# Fitting a minibinder to an ACT domain-containing protein

A surface of alanines, leucines and prolines, mixed with glutamates and glutamines, poses a chemical problem: a partner must cover the nonpolar atoms without stranding polar groups away from water. This was the largely helical site offered to a 79-residue minibinder by an ACT domain-containing protein from Alphaproteobacteria. All structures and outcomes here were computed, and none was tested experimentally.

Target sequence: MSAASENRQKPGAMFSGLSPELRPEAYVFCTTPSASPVGDRIGRAIAIFREDEGLTLVLRVEDAVEYGFDTSLPMARIVLNVFSALNGVGLTAAVAAALAEANIPCNVIAAYHHDHLFVPAHLGPQALALLVALQQQAEGEG

Starting binder: SEDDEEEERERMEEKVLERLRKKFPDRFDESKKKKIAENIVEVLVESEYLLDGRRLSEDELEDLVLEIASDVFEVVARR

A model of the two together, with the target as the first chain:
């Protein structure tokens, strides 16, 4: 067992190398019926998920306004830039738990390369500051 | 000016550190408290945090920073 593997199982160690990045754009989670002609809207969405109730689109607020979607709940996006080979078991759970303890709602999209956190836009800097501080504490104990 | 902004950032860091000492007198050593204060102020100042399209007042920013510091200590202390 390398020291790095052992370190990932200690309290707080999962935050080493997290590298959270707050994106400047605001987003909304939108829905449209699955049968709708959505062509151009699909091309602008950063995420698409087909549900039984319809098609979920994650759009920048300005695009959502243009298409007439509800923009009353804007979200900030925080990218976790951690390398996948350094991810330990339970990283997503640890991040979600830390945000929940701070009363910050969070939606997670676990994409191929990175996890993406969506938090209410007004809480974006607060969420980033929490995650950066947790990473620095984890790395300072090494 | 850049000098004025840097002086304001340092002043805010001192206020945050003072509040951390008062609220968490027996948790984490001084260097960790100082690092947390510096990190929180840097993030909030650089993001130009807004509430409903307006910039936070100094008092609002200080309260937010203390809230974040409390959350960090609670999360780390549990782990």
């Amino acid at each position: 067992m390398s020291a790095a593997s052992e370190n990932r199982q200690k309290p707080g160690a999962m935050f080493s190398g997290l590298s959270p990045e707050l994106r400047p754009e605001a987003y909304v989670f939108c829905t449209t019926p699955s049968a709708s002609p959505v062509g151009d809207r699909i091309g602008r969405a950063i995420a698409i998920f087909r549900e039984d109730e319809g098609l979920t689109l994650v759009l920048r607020v300005e695009d959502a306004v243009e298409y007439g979607f509800d923009t009353s709940l804007p979200m900030a996006r925080i990218v976790l830039n951690v390398f996948s080979a350094l991810n330990g078991v339970g990283l997503t759970a640890a991040v979600a738990a830390a945000l929940a303890e701070a009363n910050i709602p969070c939606n997670v999209i676990a994409a191929y390369h990175h996890d993406h956190l969506f938090v209410p836009a007004h809480l974006g800097p607060q969420a980033l500051a929490l995650l950066v501080a947790l990473q620095q504490q984890a790395e300072g104990e090494g | 000016s850049e000098d004025d902004e840097e002086e304001e950032r340092e002043r805010m860091e001192e206020k945050v550190l003072e509040r951390l000492r008062k609220k968490f007198p027996d948790r984490f050593d001084e260097s960790k408290k100082k690092k947390i204060a510096e990190n929180i102020v840097e993030v909030l100042v650089e993001s130009e945090y807004l509430l409903d399209g307006r910039r936070l007042s100094e008092d609002e920013l200080e309260d937010l920073v203390l809230e974040i510091a409390s959350d960090v200590f609670e999360v780390v202390a549990r782990r």

The binder met the target through its second and third helices and the loop between them. Each variant was compared with the baseline, the best design up to that point. Mutated residues always belong to the binder, and the partners they touch belong to the target.

## 1. K32L

Lys32, in the binder's second helix, formed a salt bridge with target Glu141. Introducing K32L raised the predicted affinity, and the variant became the baseline. Leu32 packed against target Gln136 and Gln137, while binder Val72 picked up target Ala129. An exposed salt bridge competes with water, so covering the glutamines' methylene groups may have been worth more.

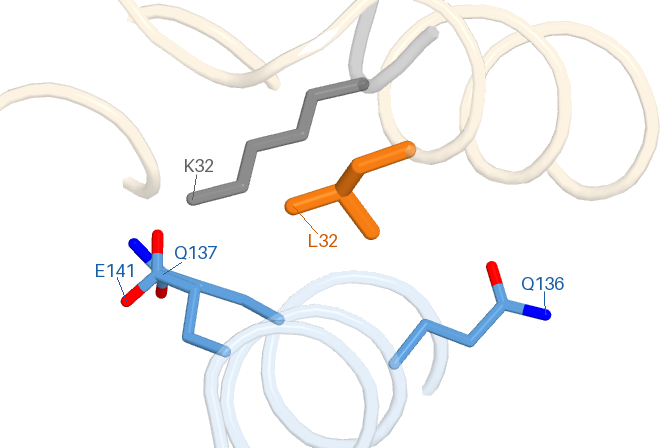
K32L beside target Gln136, Gln137 and Glu141, with the old side chain gray, the new one orange and target residues blue. Only one of the repeated predictions is pictured each time, with dashes for its possible hydrogen bonds; the text follows the consensus of the predictions, so the two can differ.

## 2. L51F/I68A

Leu51, in the connecting loop, had no lasting target contact, while Ile68, in the third helix, rested on target Gln126. Under L51F/I68A, predicted binding was far worse, and the baseline stayed. The binder could no longer be placed reliably. Alanine may have removed needed packing, or phenylalanine may have disturbed the loop.

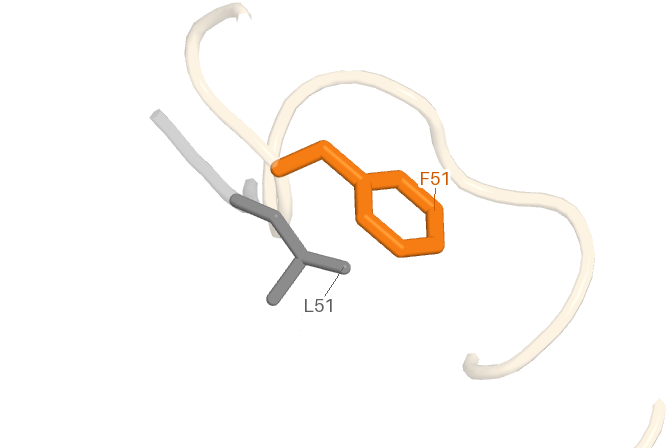
L51F, with the variant laid onto the earlier pose and no target residue near enough to draw.

## 3. V43W

Val43, in the second helix, lay against target Pro125, Leu128 and Ala129. As I read the prediction, V43W was a large loss for binding, and it was dropped. No dependable binding mode emerged, probably because the bulky indole ring could not fit where the helices approached closely.

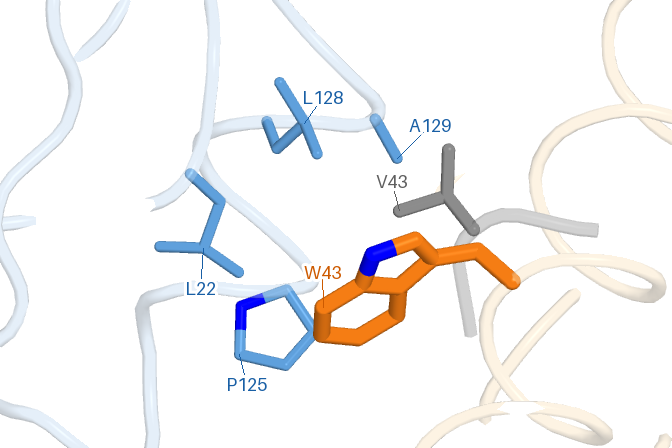
V43W laid onto the earlier pose, near target Leu22, Pro125, Leu128 and Ala129.

## 4. N39V/V76I

Asn39, in the second helix, touched target Val132 and hydrogen-bonded to Gln136. Val76, in the third, touched target Ala133, Leu134 and Gln137, with a backbone hydrogen bond to the last. For N39V/V76I, computed binding was stronger than the baseline's, and both mutations were kept.

The pose shifted, with Val39 on target Leu128 and Val132, and Ile76 on Ala133. Binder Ser31 gained a backbone hydrogen bond to target Gln136, Leu32 reached Ala133 and Lys35 reached Val132, while Ser47 and Leu50 left Pro125 and Val43 left Leu128. Valine plausibly suited its hydrophobic neighbors better than asparagine, but neither mutation was tested alone.

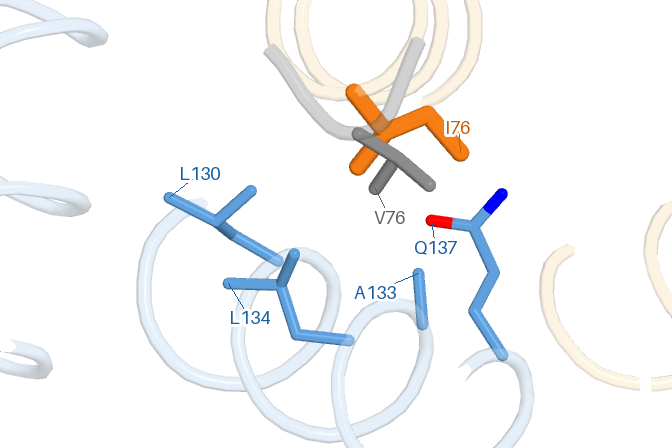
V76I beside target Leu130, Ala133, Leu134 and Gln137.

## 5. V43I/I68N/R78Y

Val43 now touched target Leu22 and Pro125, and Ile68 touched Pro125 and Gln126. Arg78, late in the third helix, hydrogen-bonded to the backbone of target Glu101. With V43I/I68N/R78Y, the binder ended up binding far worse in the model, so the baseline held. Its placement became uncertain. Crowding at 43, polarity at 68 or loss of the arginine could each have contributed.

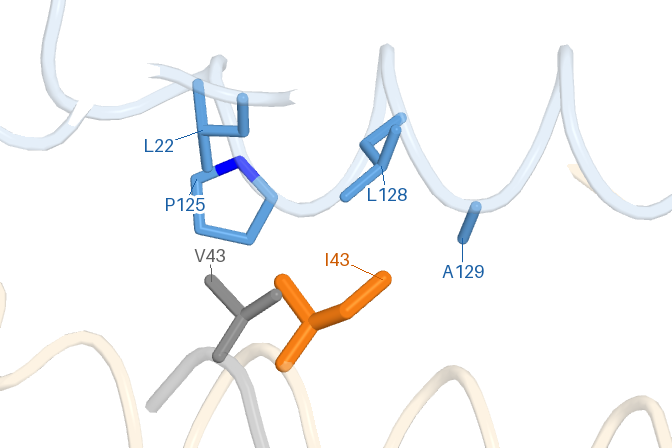
V43I near target Leu22, Pro125, Leu128 and Ala129.

## 6. I68N/R78E/R79L

Ile68 covered target Pro125 and Gln126, Arg78 bonded to the Glu101 backbone, and the terminal Arg79 formed a salt bridge with Glu101. Introducing I68N/R78E/R79L sharply lowered predicted affinity, and it was set aside. Again no trustworthy pose appeared. Glu78 might have repelled target Glu101, but every variant lacking Ile68 had lost its pose, which also cast suspicion on that position.

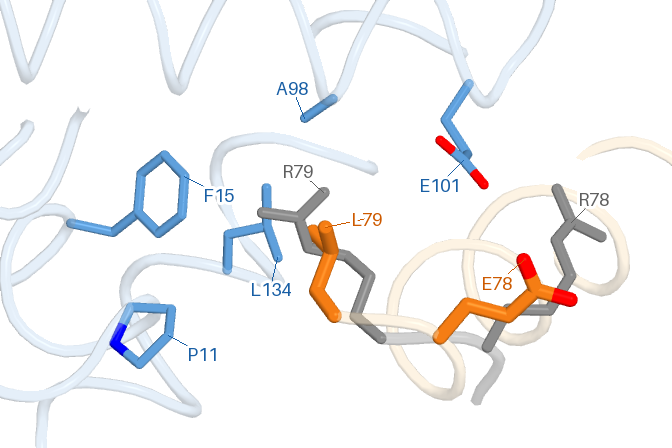
R78E and R79L near target Ala98, Glu101 and Leu134.

## 7. K35A

Lys35, in the second helix, lay across target Val132 and Gln136. Under K35A, modelled binding was worse, and lysine stayed. Ala35 still touched Gln136 but no longer reached Val132, suggesting that the longer side chain had supplied useful packing.

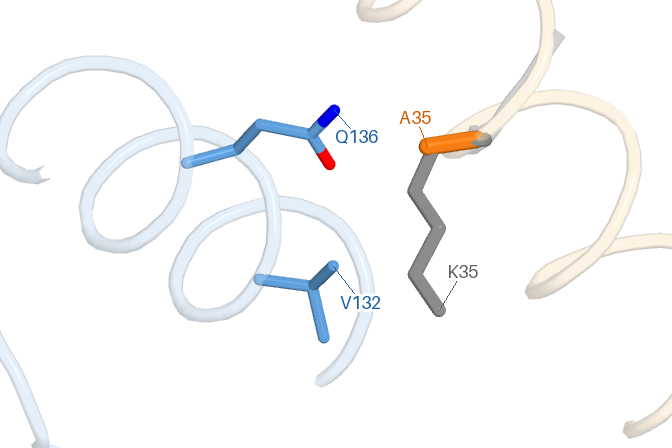
K35A beside target Val132 and Gln136.

## 8. L32N/V43I

Leu32 sat on target Ala133 and Gln136, and Val43 on Leu22 and Pro125. To my eye, L32N/V43I was a large predicted loss, and the baseline stood. Asn32 only grazed Gln136, and Ile43 moved onto target Leu128, Ala129 and Val132. Binder Ser47 regained target Pro125, but Ser31, Lys35 and Val39 each gave up an interaction. The helix seemed to have been displaced, by either mutation or both.

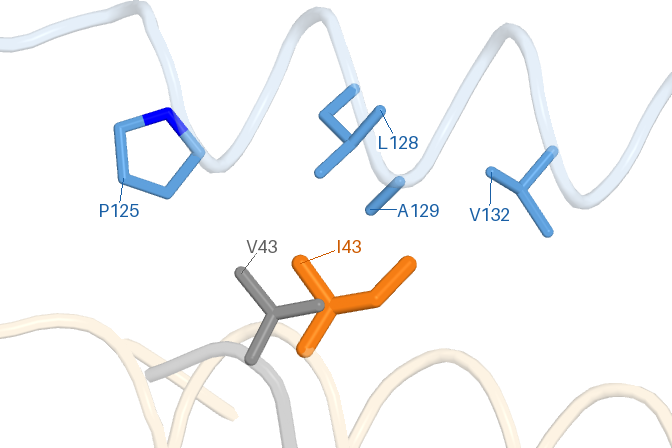
V43I near target Pro125, Leu128, Ala129 and Val132, with the old binder laid onto the new pose.

## 9. K35E

This variant reversed the charge of Lys35, which rested on target Val132 and Gln136. The predicted binding of K35E was on par with that of the baseline, which was retained. Glu35 kept both partners. Together with K35A, this suggested that reach mattered more here than the sign of the charge.

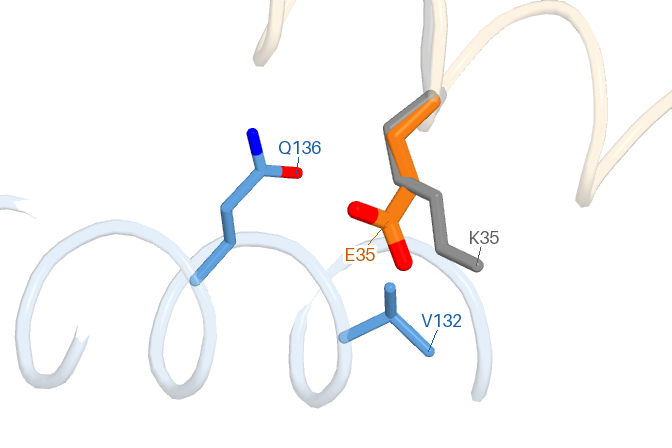
K35E beside target Val132 and Gln136.

## 10. R79Y

Arg79 packed against target Glu101 and formed a salt bridge with it. As for R79Y, the binder was predicted to bind about as well as before, and arginine remained. Tyr79 found target Pro11, Ala98 and Leu134, while binder Arg78 traded its hydrogen bond to the Glu101 backbone for a salt bridge. That handover may have offset the missing charge.

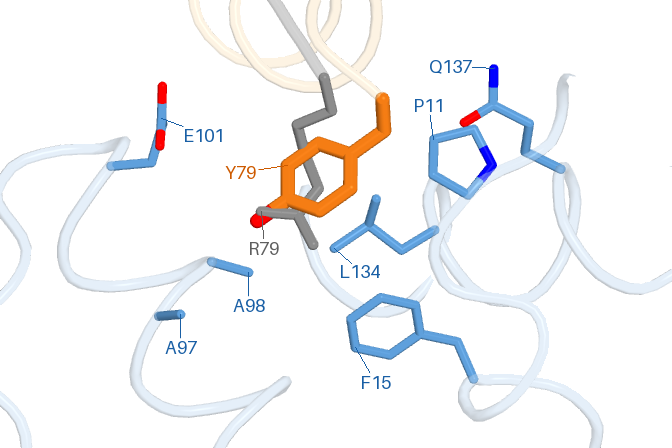
R79Y near target Pro11, Ala98, Glu101 and Leu134.

## 11. I40F/I76M

Ile40, in the second helix, touched target Ala129, and Ile76 touched Ala133. Introducing I40F/I76M greatly lowered computed affinity, and neither mutation was kept. Phe40 still met Ala129, and Met76 reached target Leu134 and Gln137 as well as Ala133. These contacts did not explain the decline.

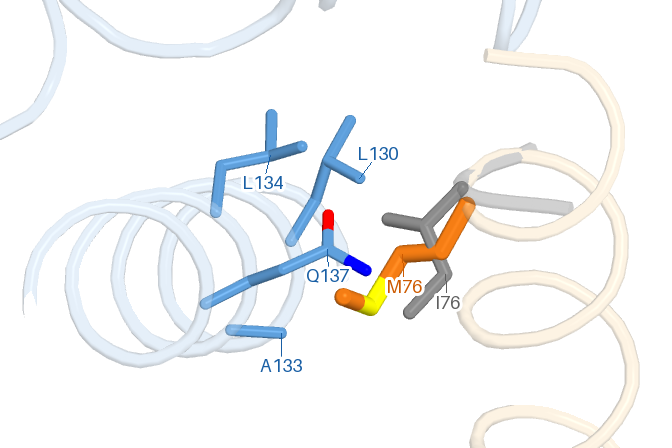
I76M beside target Leu130, Ala133, Leu134 and Gln137.

## 12. I36F

Ile36, in the second helix, packed against target Val132 and Ala133. Under I36F, predicted binding was far worse, leaving the baseline unchanged. The model found no convincing placement. A rigid aromatic ring probably needed more room than this stretch of the target helix allowed.

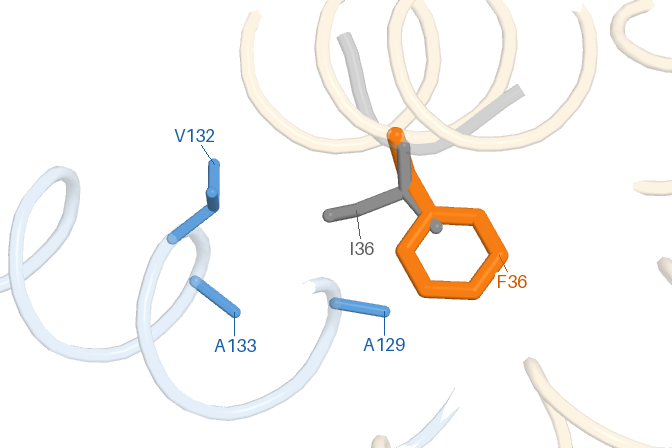
I36F near target Ala129, Val132 and Ala133.

## 13. K35Q/V43I

Lys35 contacted target Val132 and Gln136, and Val43 contacted Leu22 and Pro125. I read K35Q/V43I as a loss for predicted binding, and it was not carried forward. Gln35 merely brushed Gln136, Ile43 settled on target Pro125, Leu128 and Ala129, and binder Ser31, Leu32 and Val39 each lost an interaction. Since similarly sized glutamate had been tolerated at 35, Ile43 was the likelier cause, though it was never tested alone.

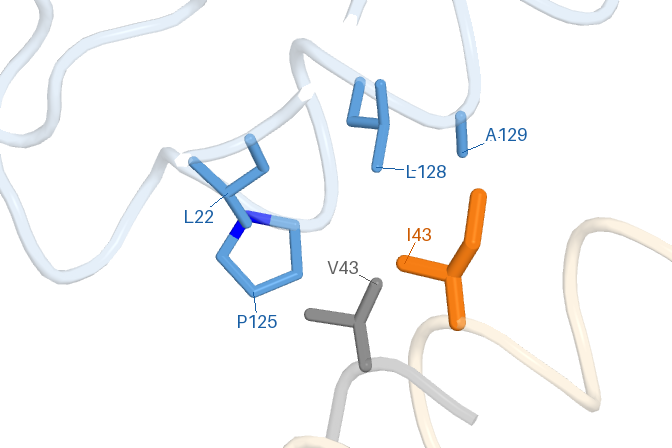
V43I beside target Leu22, Pro125, Leu128 and Ala129.

## 14. V75W/R79L

Val75, in the third helix, touched target Glu101, Ala102 and Leu130, while Arg79 paired with Glu101. For V75W/R79L, modelled binding was weaker than that of the baseline, which stayed. Trp75 left Glu101 and lay on target Ala102, Ile104 and Leu130, and Leu79 hardly reached Leu134. The ring may have fitted awkwardly, or the lost salt bridge may have gone uncompensated.

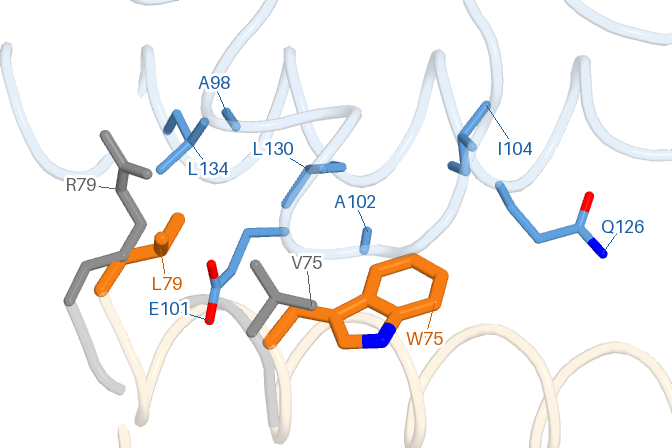
V75W and R79L near target Glu101, Ala102, Ile104, Leu130 and Leu134.

## 15. I36V

This mutation removed one carbon from Ile36, which faced target Val132 and Ala133. With I36V, the binder ended up with better predicted binding, giving a new baseline. Val36 kept only Ala133. Given the result with phenylalanine, space was probably tight, and a smaller residue may have let the helices settle more comfortably.

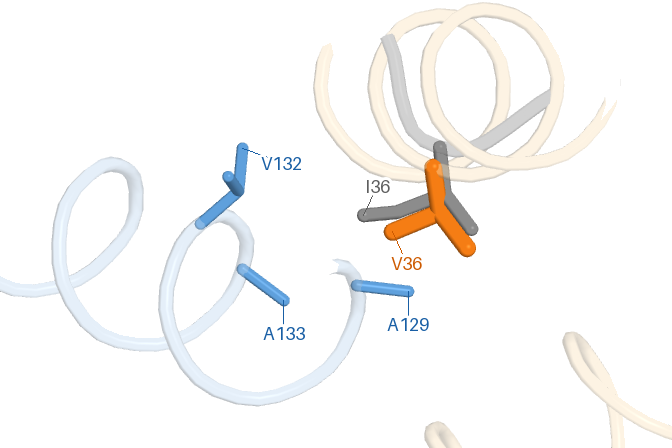
I36V near target Ala129, Val132 and Ala133.

## 16. V43A

Val43 still lay against target Leu22 and Pro125. Introducing V43A raised predicted affinity, and it joined the baseline. Ala43 kept Pro125, while binder Ile76, on the other helix, gained target Leu134 and Gln137. Every variant enlarging position 43 had fared worse, so trimming it plausibly relieved crowding.

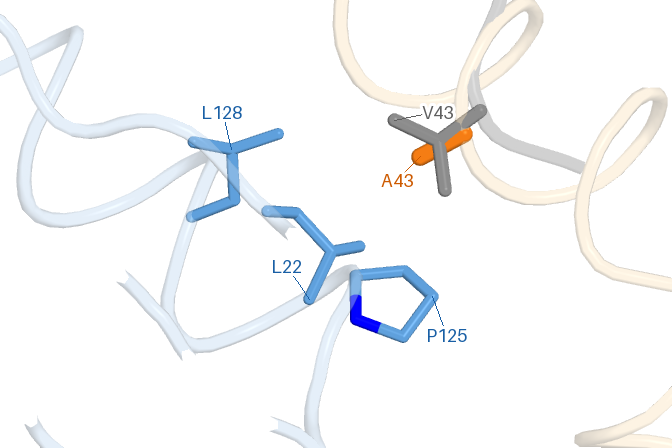
V43A near target Leu22, Pro125 and Leu128.

## 17. V75T

Val75 rested on target Glu101, Ala102 and Leu130. Under V75T, computed binding was essentially unaffected, and valine stayed. Thr75 kept the same partners. Threonine has nearly valine's shape, and its hydroxyl was presumably tolerable at this partly polar edge.

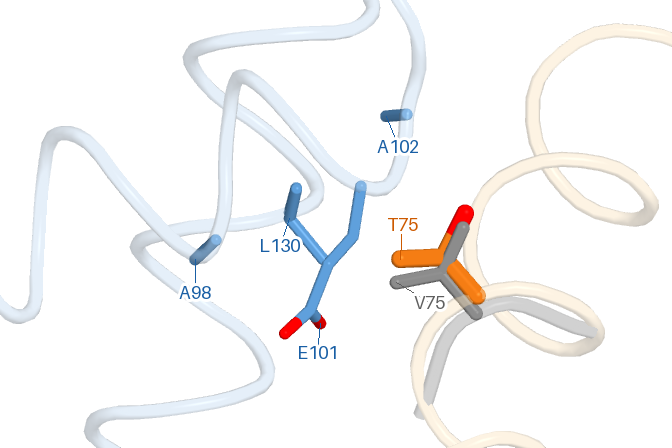
V75T near target Ala98, Glu101, Ala102 and Leu130.

## 18. S47Y/D71N/R79Q

Ser47, in the loop, had no persistent target contact. Asp71, in the third helix, skimmed target Gln126, and Arg79 held its salt bridge to Glu101. As I saw it, S47Y/D71N/R79Q was a predicted gain, and all three mutations were kept.

Tyr47 packed on target Leu22 and Pro24, while Asn71 and Gln79 only grazed Gln126 and Glu101, respectively. Binder Tyr49 gained target Ala76 and Ala121, and Ser31 added a hydrogen bond to Gln136. Binder Val36 and Ile76 left target Ala133, and Ile76 also left Leu134. The new aromatic packing was a plausible source of the gain, but no variant isolated it.

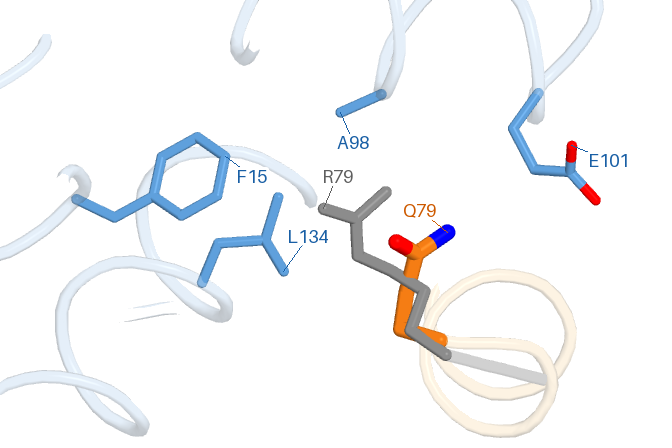
R79Q near target Phe15, Ala98, Glu101 and Leu134.

## What this target wants

The best design carried K32L/I36V/N39V/V43A/S47Y/D71N/V76I/R79Q. It had a confidently modelled interface and was predicted to bind far better than the starting binder.

Final binder: SEDDEEEERERMEEKVLERLRKKFPDRFDESLKKKVAEVIVEALVEYEYLLDGRRLSEDELEDLVLEIASNVFEVIARQ

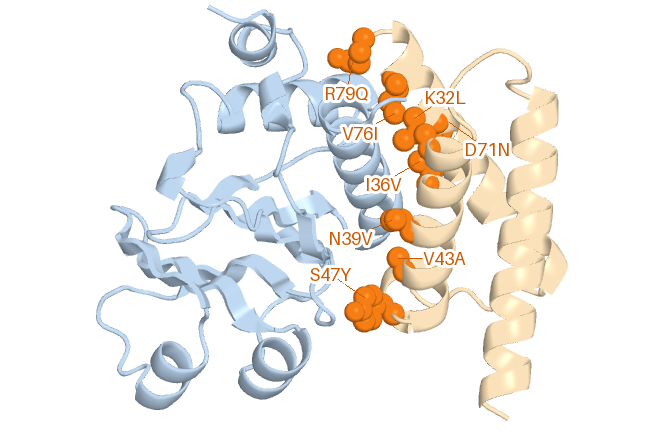
The final complex, with the target pale blue, the binder pale orange and side chains that differ from the start as orange spheres.

The predictions favored compact, nonpolar side chains against the target helix running from Pro125 to Gln137. Binder Leu32, Val39, Ile40, Leu44, Leu50, Ile68, Val72 and Ile76 supplied that packing. Beside them, position 36 did best as valine and 43 as alanine. Position 35 seemed to need enough reach for target Val132, with either charge accepted, and 75 accepted valine or threonine.

Aromatic rings were accommodated in the loop, where binder Tyr47 and Tyr49 covered target Leu22 through Ala26 and Tyr49 hydrogen-bonded to the Arg23 backbone. Polar links lay at the edges, from binder Ser31 to target Gln136 and from binder Arg78 to target Glu101, while Arg79 was replaceable.

The predictions argued most clearly against bulky rings at binder positions 36 and 43, and against cutting 35 back to alanine. With less certainty, because other mutations came along, they also discouraged asparagine at 32, isoleucine at 43, enlarging 40 or 75, methionine at 76, and giving up Ile68 or Arg78.